Designing a nanobody against the molybdopterin synthase catalytic subunit

The target is the catalytic subunit of molybdopterin synthase from Gammaproteobacteria, an enzyme of molybdenum cofactor biosynthesis.

Target sequence: MSNKTPTENIKISIQKSDFSIEKENNFLSNQAPETGAVVTFTGRVREFSEQPDVTGLFLEHYPGMTEKSLKRIIEQAQQRWDIQRISVIHRIGSLAVEDQIVFVGVSSAHREAAFEAARYIMDYLKTEAPFWKKEITRSGEHWVEAREKDQTARARWSAPD

Starting nanobody sequence: QVQLVETGGGLVQAGGSLRLSCAASGNTFGIAAMGWYRQAPGKQRELVAAITSKGITAYADSVQGRFTISRDNAKNAVYLQMNSLTPEDTAVYFCNALQLIPRPFEGRKDYWGQGTQVTVSS

Structure prediction before any mutation:
């Protein structure tokens, strides 16, 4: 088993500021002679054809909860695959089209472990991570999750007397 | 404005169980998550458990496996089932709700209950 503590090999950051892919690649592989594979993923804000007036996003999280959930998923990935280093950075706040949103990087001696662990973490971020998205358009702004909850709440509160 | 009302606190012997309840009332539009925090004397308030409107949960390491958070969306209520309690769980437990708001109030607004005392005796 490794002599290193998990925190020396794990980077988790929820941040407003941008990040450098080169810096994160260096973290994943610098002074790591046994690393045979580095897999990285970068998510970006893109323009959707279904919502062509969307010009940007605003992202929010629940402090404490989001970080703990990410740490647990990363620890689960470390238990399932032979992983050397992991970097996960997720931005919050205002983002424009083409801005970087998220970085997931995994290093391992073996490419299969790196790919599988990176996919495992990305799947969590897409489906279960507690982030909320507000879409910014020329005509206004709306929370994607709040719109669904809003319709449910309105039906509950708007019941006939 | 959102009002949060906690119930279910009290005194219990070690190994026992309690169930906390928190109901949100008022303008509950946009509540995206609710959670329980606790504060023991001389310590900072810490997250115990949280649940999103979609049912995604998170727990502090110290309570994982012993505490279960759940919600009733129709009532805008959240519950914390606390099993296998120890004296280290003694604290004031606060309900929190995260409300997502539009501009000009950026991002969110937090609401807190008054807190309910949980005391676990050995």
């Amino acid at each position: 088993m490794s002599n290193k503590t998990p925190t020396e090999n794990i980077k988790i950051s929820i941040q407003k500021s941008d990040f450098s892919i080169e810096k994160e690649n260096n973290f994943l592989s610098n002074q790591a002679p046994e690393t045979g594979a580095v897999v990285t993923f970068t998510g970006r804000v893109r323009e959707f054809s279904e919502q062509p007036d969307v010009t940007g996003l605003f992202l929010e999280h629940y402090p404490g909860m989001t970080e703990k959930s990410l740490k647990r998923i990363i620890e689960q990935a470390q238990q399932r695959w032979d992983i050397q280093r992991i970097s996960v950075i997720h931005r919050i706040g205002s983002l424009a089209v083409e801005d970087q949103i998220v970085f997931v990087g995994v290093s391992s001696a073996h490419r299969e472990a790196a790919f599988e662990a990176a996919r495992y973490i990305m799947d969590y971020l897409k489906t279960e991570a507690p982030f909320w998205k507000k879409e910014i358009t020329r005509s206004g702004e709306h929370w994607v999750e709040a719109r669904e909850k809003d319709q449910t709440a309105r039906a509950r509160w708007s019941a006939p007397d | 404005q959102v009002q949060l009302v906690e119930t279910g606190g009290g005194l219990v012997q070690a190994g026992g169980s309690l169930r906390l309840s928190c109901a949100a009332s008022g303008n509950t539009f946009g509540i995206a998550a609710m959670g329980w925090y606790r504060q023991a004397p001389g310590k900072q308030r810490e997250l115990v458990a949280a649940i999103t409107s979609k049912g995604i949960t998170a727990y502090a390491d110290s309570v994982q496996g012993r505490f279960t958070i759940s919600r009733d969306n129709a009532k805008n209520a959240v519950y914390l089932q606390m099993n296998s309690l120890t004296p280290e769980d003694t604290a004031v437990y606060f309900c929190n709700a995260l409300q997502l708001i539009p501009r000009p109030f950026e991002g969110r607004k937090d609401y807190w209950g008054q807190g309910t005392q949980v005391t676990v005796s050995s």

The site spans target strands bearing Glu60, Trp132, Lys134 and Trp143, a loop from His61 to Gly64, and helical stretches around Met65 and Glu145. Numbering is sequential along each chain, with no antibody scheme. All structures and binding effects here are computational predictions, not experimental measurements. Each trial changes the binder and is compared with the best design so far, initially the starting nanobody.

1. Q: Is the Asn96Val variant predicted to be the better binder? A: No, it is predicted to be far worse. Asn96, in CDR3, lies against target Tyr62 and hydrogen-bonds to it. Valine's side chain cannot make that bond, which may explain why the variant has no reliable modelled pose.

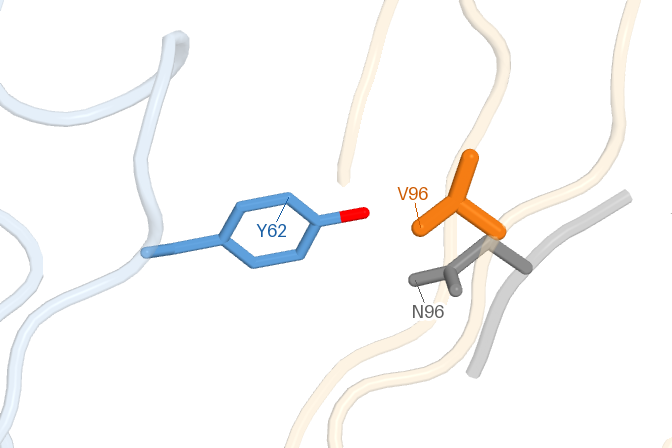
Asn96Val near target Tyr62, with the old side chain gray, the new one orange and target residues blue. Dashes in these pictures mark polar contacts in a single prediction; the description keeps to bonds found in a majority of the models.

2. Q: Is binding impaired by Leu100Trp? A: Yes, it is predicted to be severely impaired. CDR3's Leu100 rests against target Trp132 and Trp143. With tryptophan the complex cannot be modelled confidently, perhaps because the large ring does not fit there.

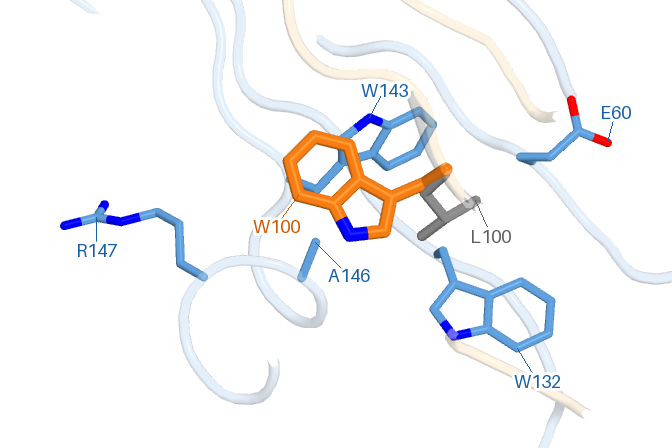
Leu100Trp laid onto the earlier design's pose, near target Trp132 and Trp143.

3. Q: Does Phe29His + Ala32Tyr + Asn96Pro leave binding increased, decreased or unchanged? A: Decreased, by prediction. In CDR1, Phe29 only grazes target Asp150, while Ala32 contacts Trp132. Proline removes the Asn96 amide that bonds to target Tyr62. The variant's pose is uncertain, and no single change can be blamed.

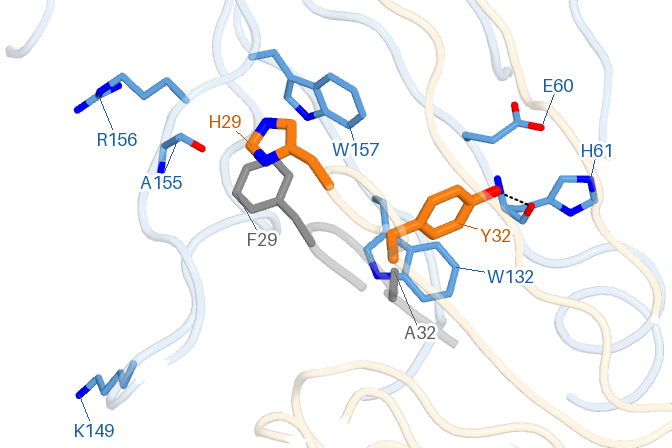
Ala32Tyr and Phe29His, with target residues including Trp132, Lys149 and Trp157.

4. Q: What does Arg108Pro do to affinity? A: Nothing meaningful; predicted affinity holds steady. CDR3's Arg108 touches target Glu60 and Pro63 and hydrogen-bonds to the His61 backbone. Proline keeps only the Glu60 contact, but binder residues 103 to 105 gain contacts with target Glu141 and Ile136, possibly compensating. The starting design stays.

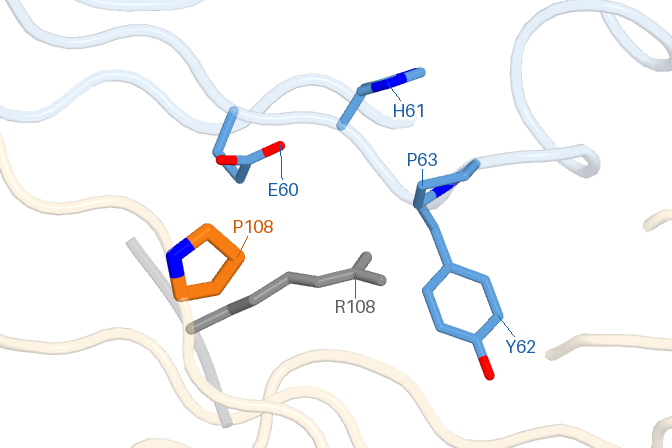
Arg108Pro beside target Glu60, His61, Tyr62 and Pro63.

5. Q: Is Ile31Glu something I'd regret ordering? A: Probably; predicted binding gets much worse. Ile31, in CDR1, has no lasting contact with the target, yet the glutamate variant finds no dependable pose. The contacts do not explain this result.

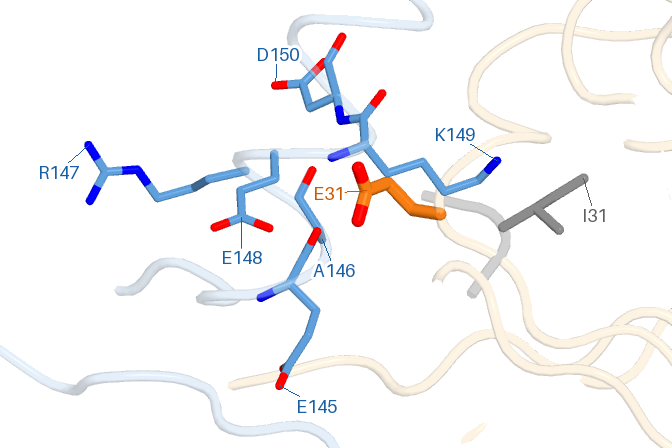
Ile31Glu laid onto the earlier design's pose, near target residues Glu145 to Asp150.

6. Q: True or false: the Ala58Glu variant binds less tightly than the best design so far. A: False; it is predicted to bind far more tightly. Ala58, in CDR2, touches only target Met65. Glutamate also reaches Lys68, hydrogen-bonds to Ser69 and forms a salt bridge with Arg72, so a long acidic side chain seems to suit this basic helix face. Elsewhere, binder Lys54 pairs with target Glu145, while binder Thr52 loses touch with Trp132. This change is carried forward.

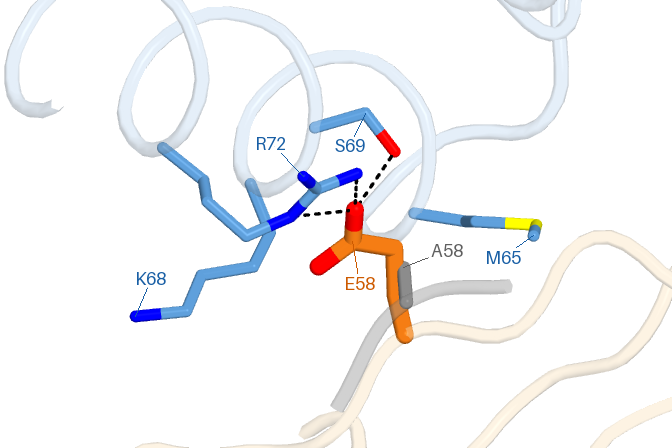
Ala58Glu beside target Met65, Lys68, Ser69 and Arg72.

7. Q: Is the Glu58Gln variant predicted to be the better binder? A: No, it is predicted to be far worse. Glutamine still touches target Met65 and Lys68 but loses Ser69 and Arg72, and binder Gly35 loses its backbone hydrogen bond to Tyr62. Since glutamine is similar in size to glutamate, the negative charge is probably what matters.

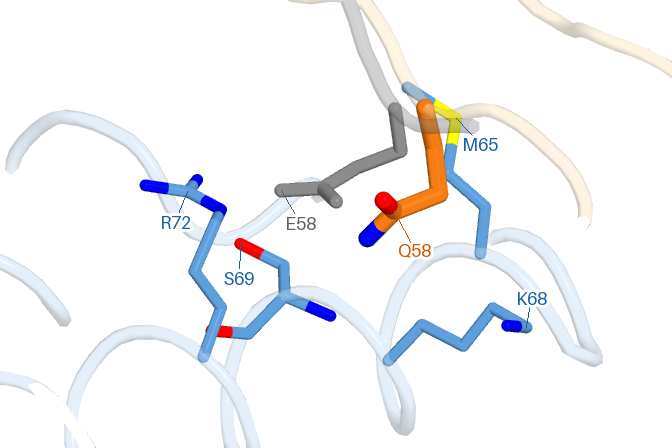
Glu58Gln beside target Met65, Lys68, Ser69 and Arg72.

8. Q: Is binding impaired by Phe105Gly? A: Not at all; it is predicted to be enhanced. CDR3's Phe105 merely brushes target Lys134, whereas glycine makes a backbone hydrogen bond to Glu141. Its flexibility may let the loop settle against the target strand. Gly105 joins Glu58 in the best design so far.

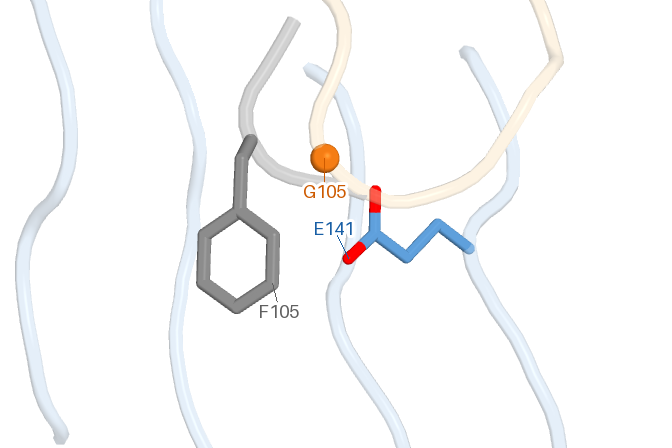
Phe105Gly near target Glu141.

9. Q: Is the effect of Ala33Val on binding an increase, a decrease or no change? A: A predicted decrease. Both residues at this CDR1 position contact target Tyr62 and Trp132. Binder Tyr37 gains a hydrogen bond to Tyr62, but Asn96 loses its packing with that residue and Glu58 its packing with Arg72. The extra bulk may nudge the interface out of position.

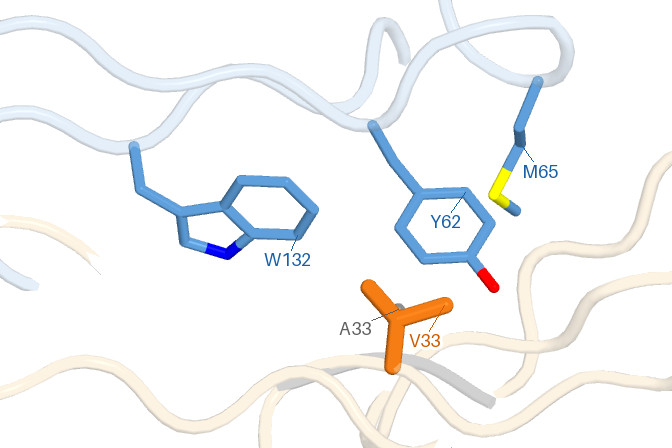
Ala33Val among target Tyr62, Met65 and Trp132.

10. Q: What does Glu58Leu + Ile101Val + Arg108Val do to affinity? A: It lowers predicted affinity. Leu58 loses the bonds to target Ser69 and Arg72. Val101, in CDR3, keeps the backbone bonds to Lys134 and Trp143. Val108 still touches Glu60 but drops arginine's salt bridge to it, along with the His61 and Pro63 contacts. Trial 7 makes position 58 a likely contributor, though this trial cannot separate the changes.

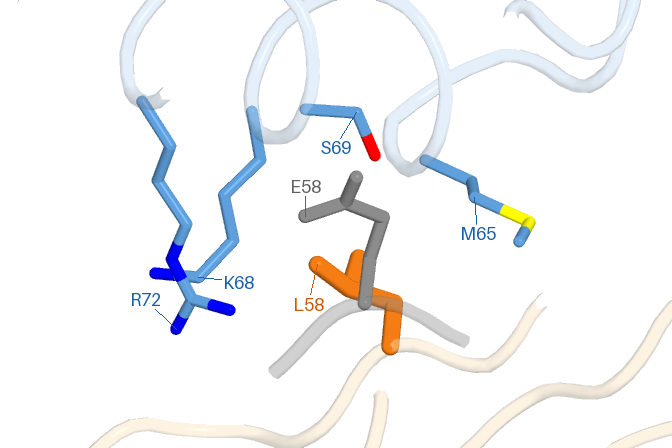
Glu58Leu beside target Met65, Lys68, Ser69 and Arg72.

11. Q: Would I regret ordering Ile51Tyr + Ile56Glu + Asn96Ile? A: Probably; modelled binding gets much worse. In CDR2, position 51 stays at the fringe of target Met65, while Glu56 keeps the contact with Glu128, now bringing like charges together. Ile96 touches Tyr62 without hydrogen-bonding to it. Repulsion and the missing bond are both plausible causes, and neither is isolated.

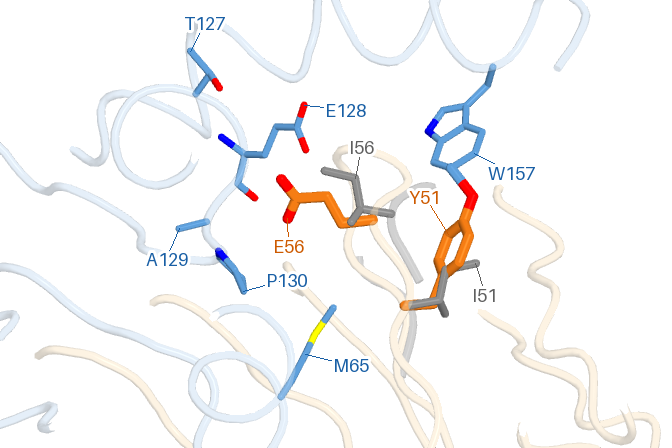
Ile56Glu and Ile51Tyr, with the old binder laid onto the new pose, near target Met65 and Glu128.

12. Q: True or false: the Pro102Leu variant binds less tightly than the best design so far. A: False; predicted binding is roughly equal. CDR3's Pro102 only skims target Lys134, Glu141 and Trp143. Leucine sits against Trp143, but this peripheral contact apparently adds little, and proline stays.

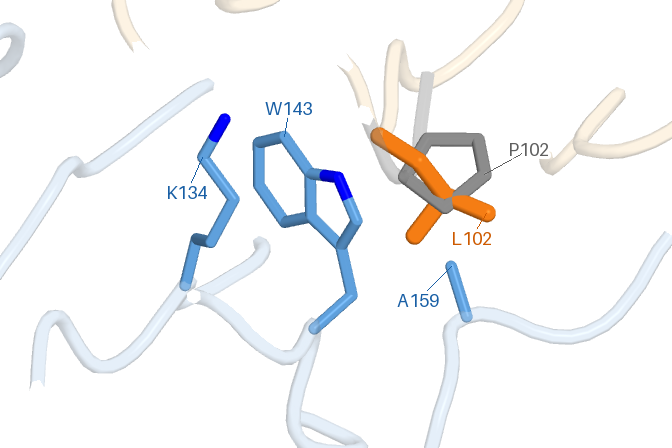
Pro102Leu near target Lys134, Trp143 and Ala159.

13. Q: Is the Thr57Ala + Arg103Ile + Arg108Ala variant predicted to be the better binder? A: No, it is predicted to be comparable. CDR2 position 57 hardly meets target Met65 either way, and CDR3 position 103 keeps its backbone bond to Lys134. Ala108 retains only a simple contact with Glu60, while binder Asn96 gains a backbone bond to Tyr62. The replaced side chains seem dispensable, but the changes are not kept.

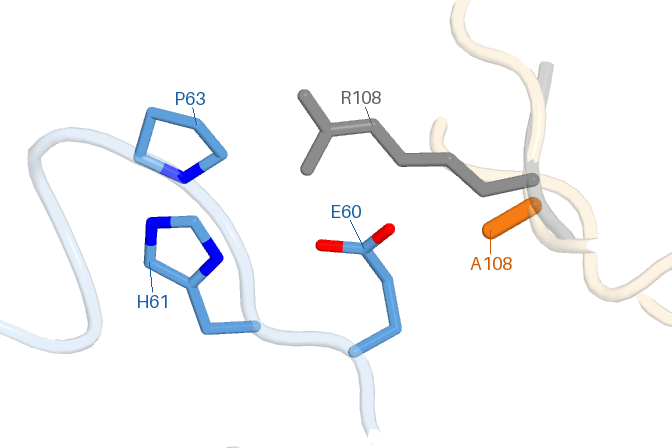
Arg108Ala beside target Glu60, His61 and Pro63.

14. Q: Is binding impaired by Leu100Asn? A: Yes, the predicted loss is large, and no trustworthy pose emerges. Asparagine offers a polar amide where leucine meets target Trp132 and Trp143. Together with trial 2, this suggests that the spot needs both hydrophobicity and moderate size.

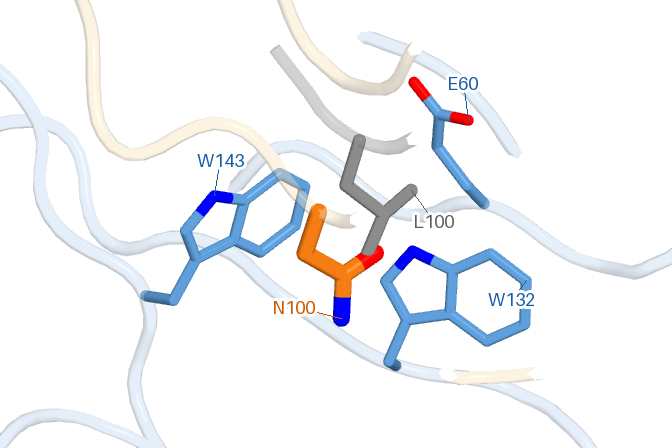
Leu100Asn near target Glu60, Trp132 and Trp143.

15. Q: Does Ala33Tyr + Leu100Trp + Arg108Gln leave binding increased, decreased or unchanged? A: Greatly decreased, by prediction. Large rings replace Ala33 and Leu100, which both contact target Trp132, and glutamine removes the charge that pairs with Glu60. The variant cannot be placed with confidence. Crowding is plausible given trials 2 and 9, but each change's share is unknown.

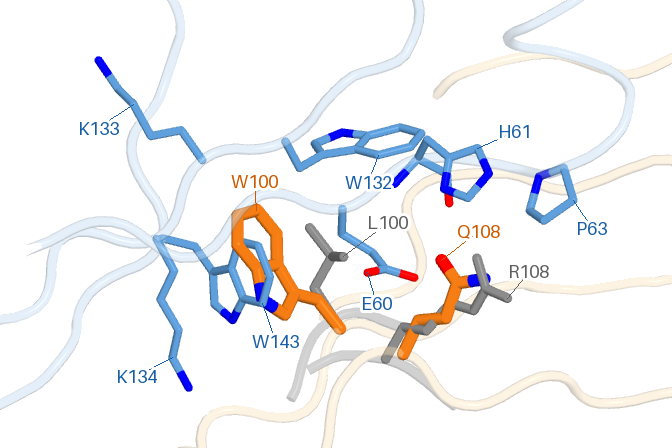
Leu100Trp and Arg108Gln laid onto the earlier design's pose, near target Glu60, Trp132 and Trp143.

16. Q: What does Gly30Leu + Ala32Pro + Arg108Ala do to affinity? A: It raises predicted affinity. CDR1's Gly30 has no persistent target contact, whereas leucine reaches Trp143, Glu145 and Ala146. Pro32 keeps the Trp132 contact, and Ala108 again only touches Glu60. Binder Ser53 and Leu100 also engage target Glu145, and Asn96 adds a backbone bond to Tyr62. Leucine's added surface may help, but no variant tests it alone. All three changes are kept.

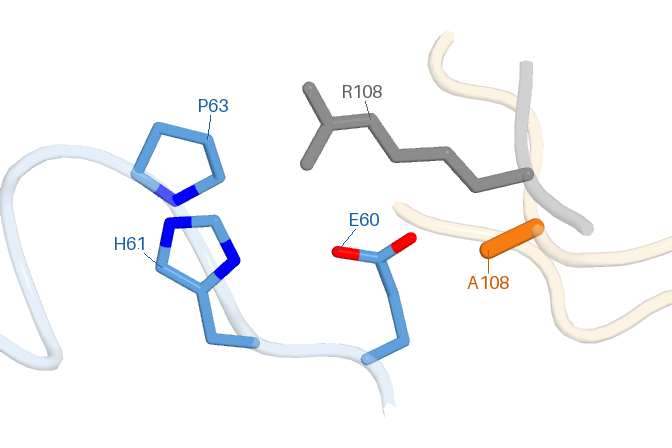
Arg108Ala beside target Glu60, His61 and Pro63.

The best design overall carries Gly30Leu + Ala32Pro + Ala58Glu + Phe105Gly + Arg108Ala. It is predicted to bind far better than the starting nanobody, with a confidently modelled interface.

Final sequence: QVQLVETGGGLVQAGGSLRLSCAASGNTFLIPAMGWYRQAPGKQRELVAAITSKGITEYADSVQGRFTISRDNAKNAVYLQMNSLTPEDTAVYFCNALQLIPRPGEGAKDYWGQGTQVTVSS

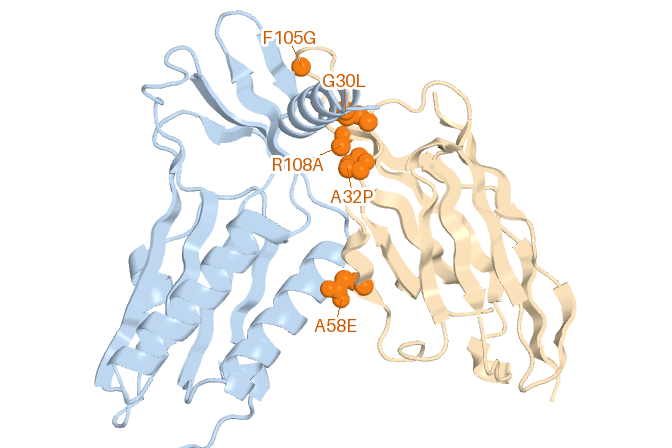
The whole final complex, with the target pale blue, the binder pale orange and side chains that differ from the start as orange spheres.

The predictions favor glutamate at binder position 58, facing target Ser69 and Arg72, and asparagine at 96, hydrogen-bonding to Tyr62. Against the target's aromatic residues they favor a small alanine at 33 and leucine at 100, with Leu98 also contacting Tyr62 and Trp132. CDR3 meets target Lys134, Glu141 and Trp143 largely through backbone hydrogen bonds, and glycine is preferred to phenylalanine at 105. Leu30 and Pro32 are supported only as part of a combination, while positions 102 and 108 appear tolerant. The predictions argue against removing the charge at 58 or the amide at 96, enlarging 33, putting a bulky or polar residue at 100, and placing glutamate at 31.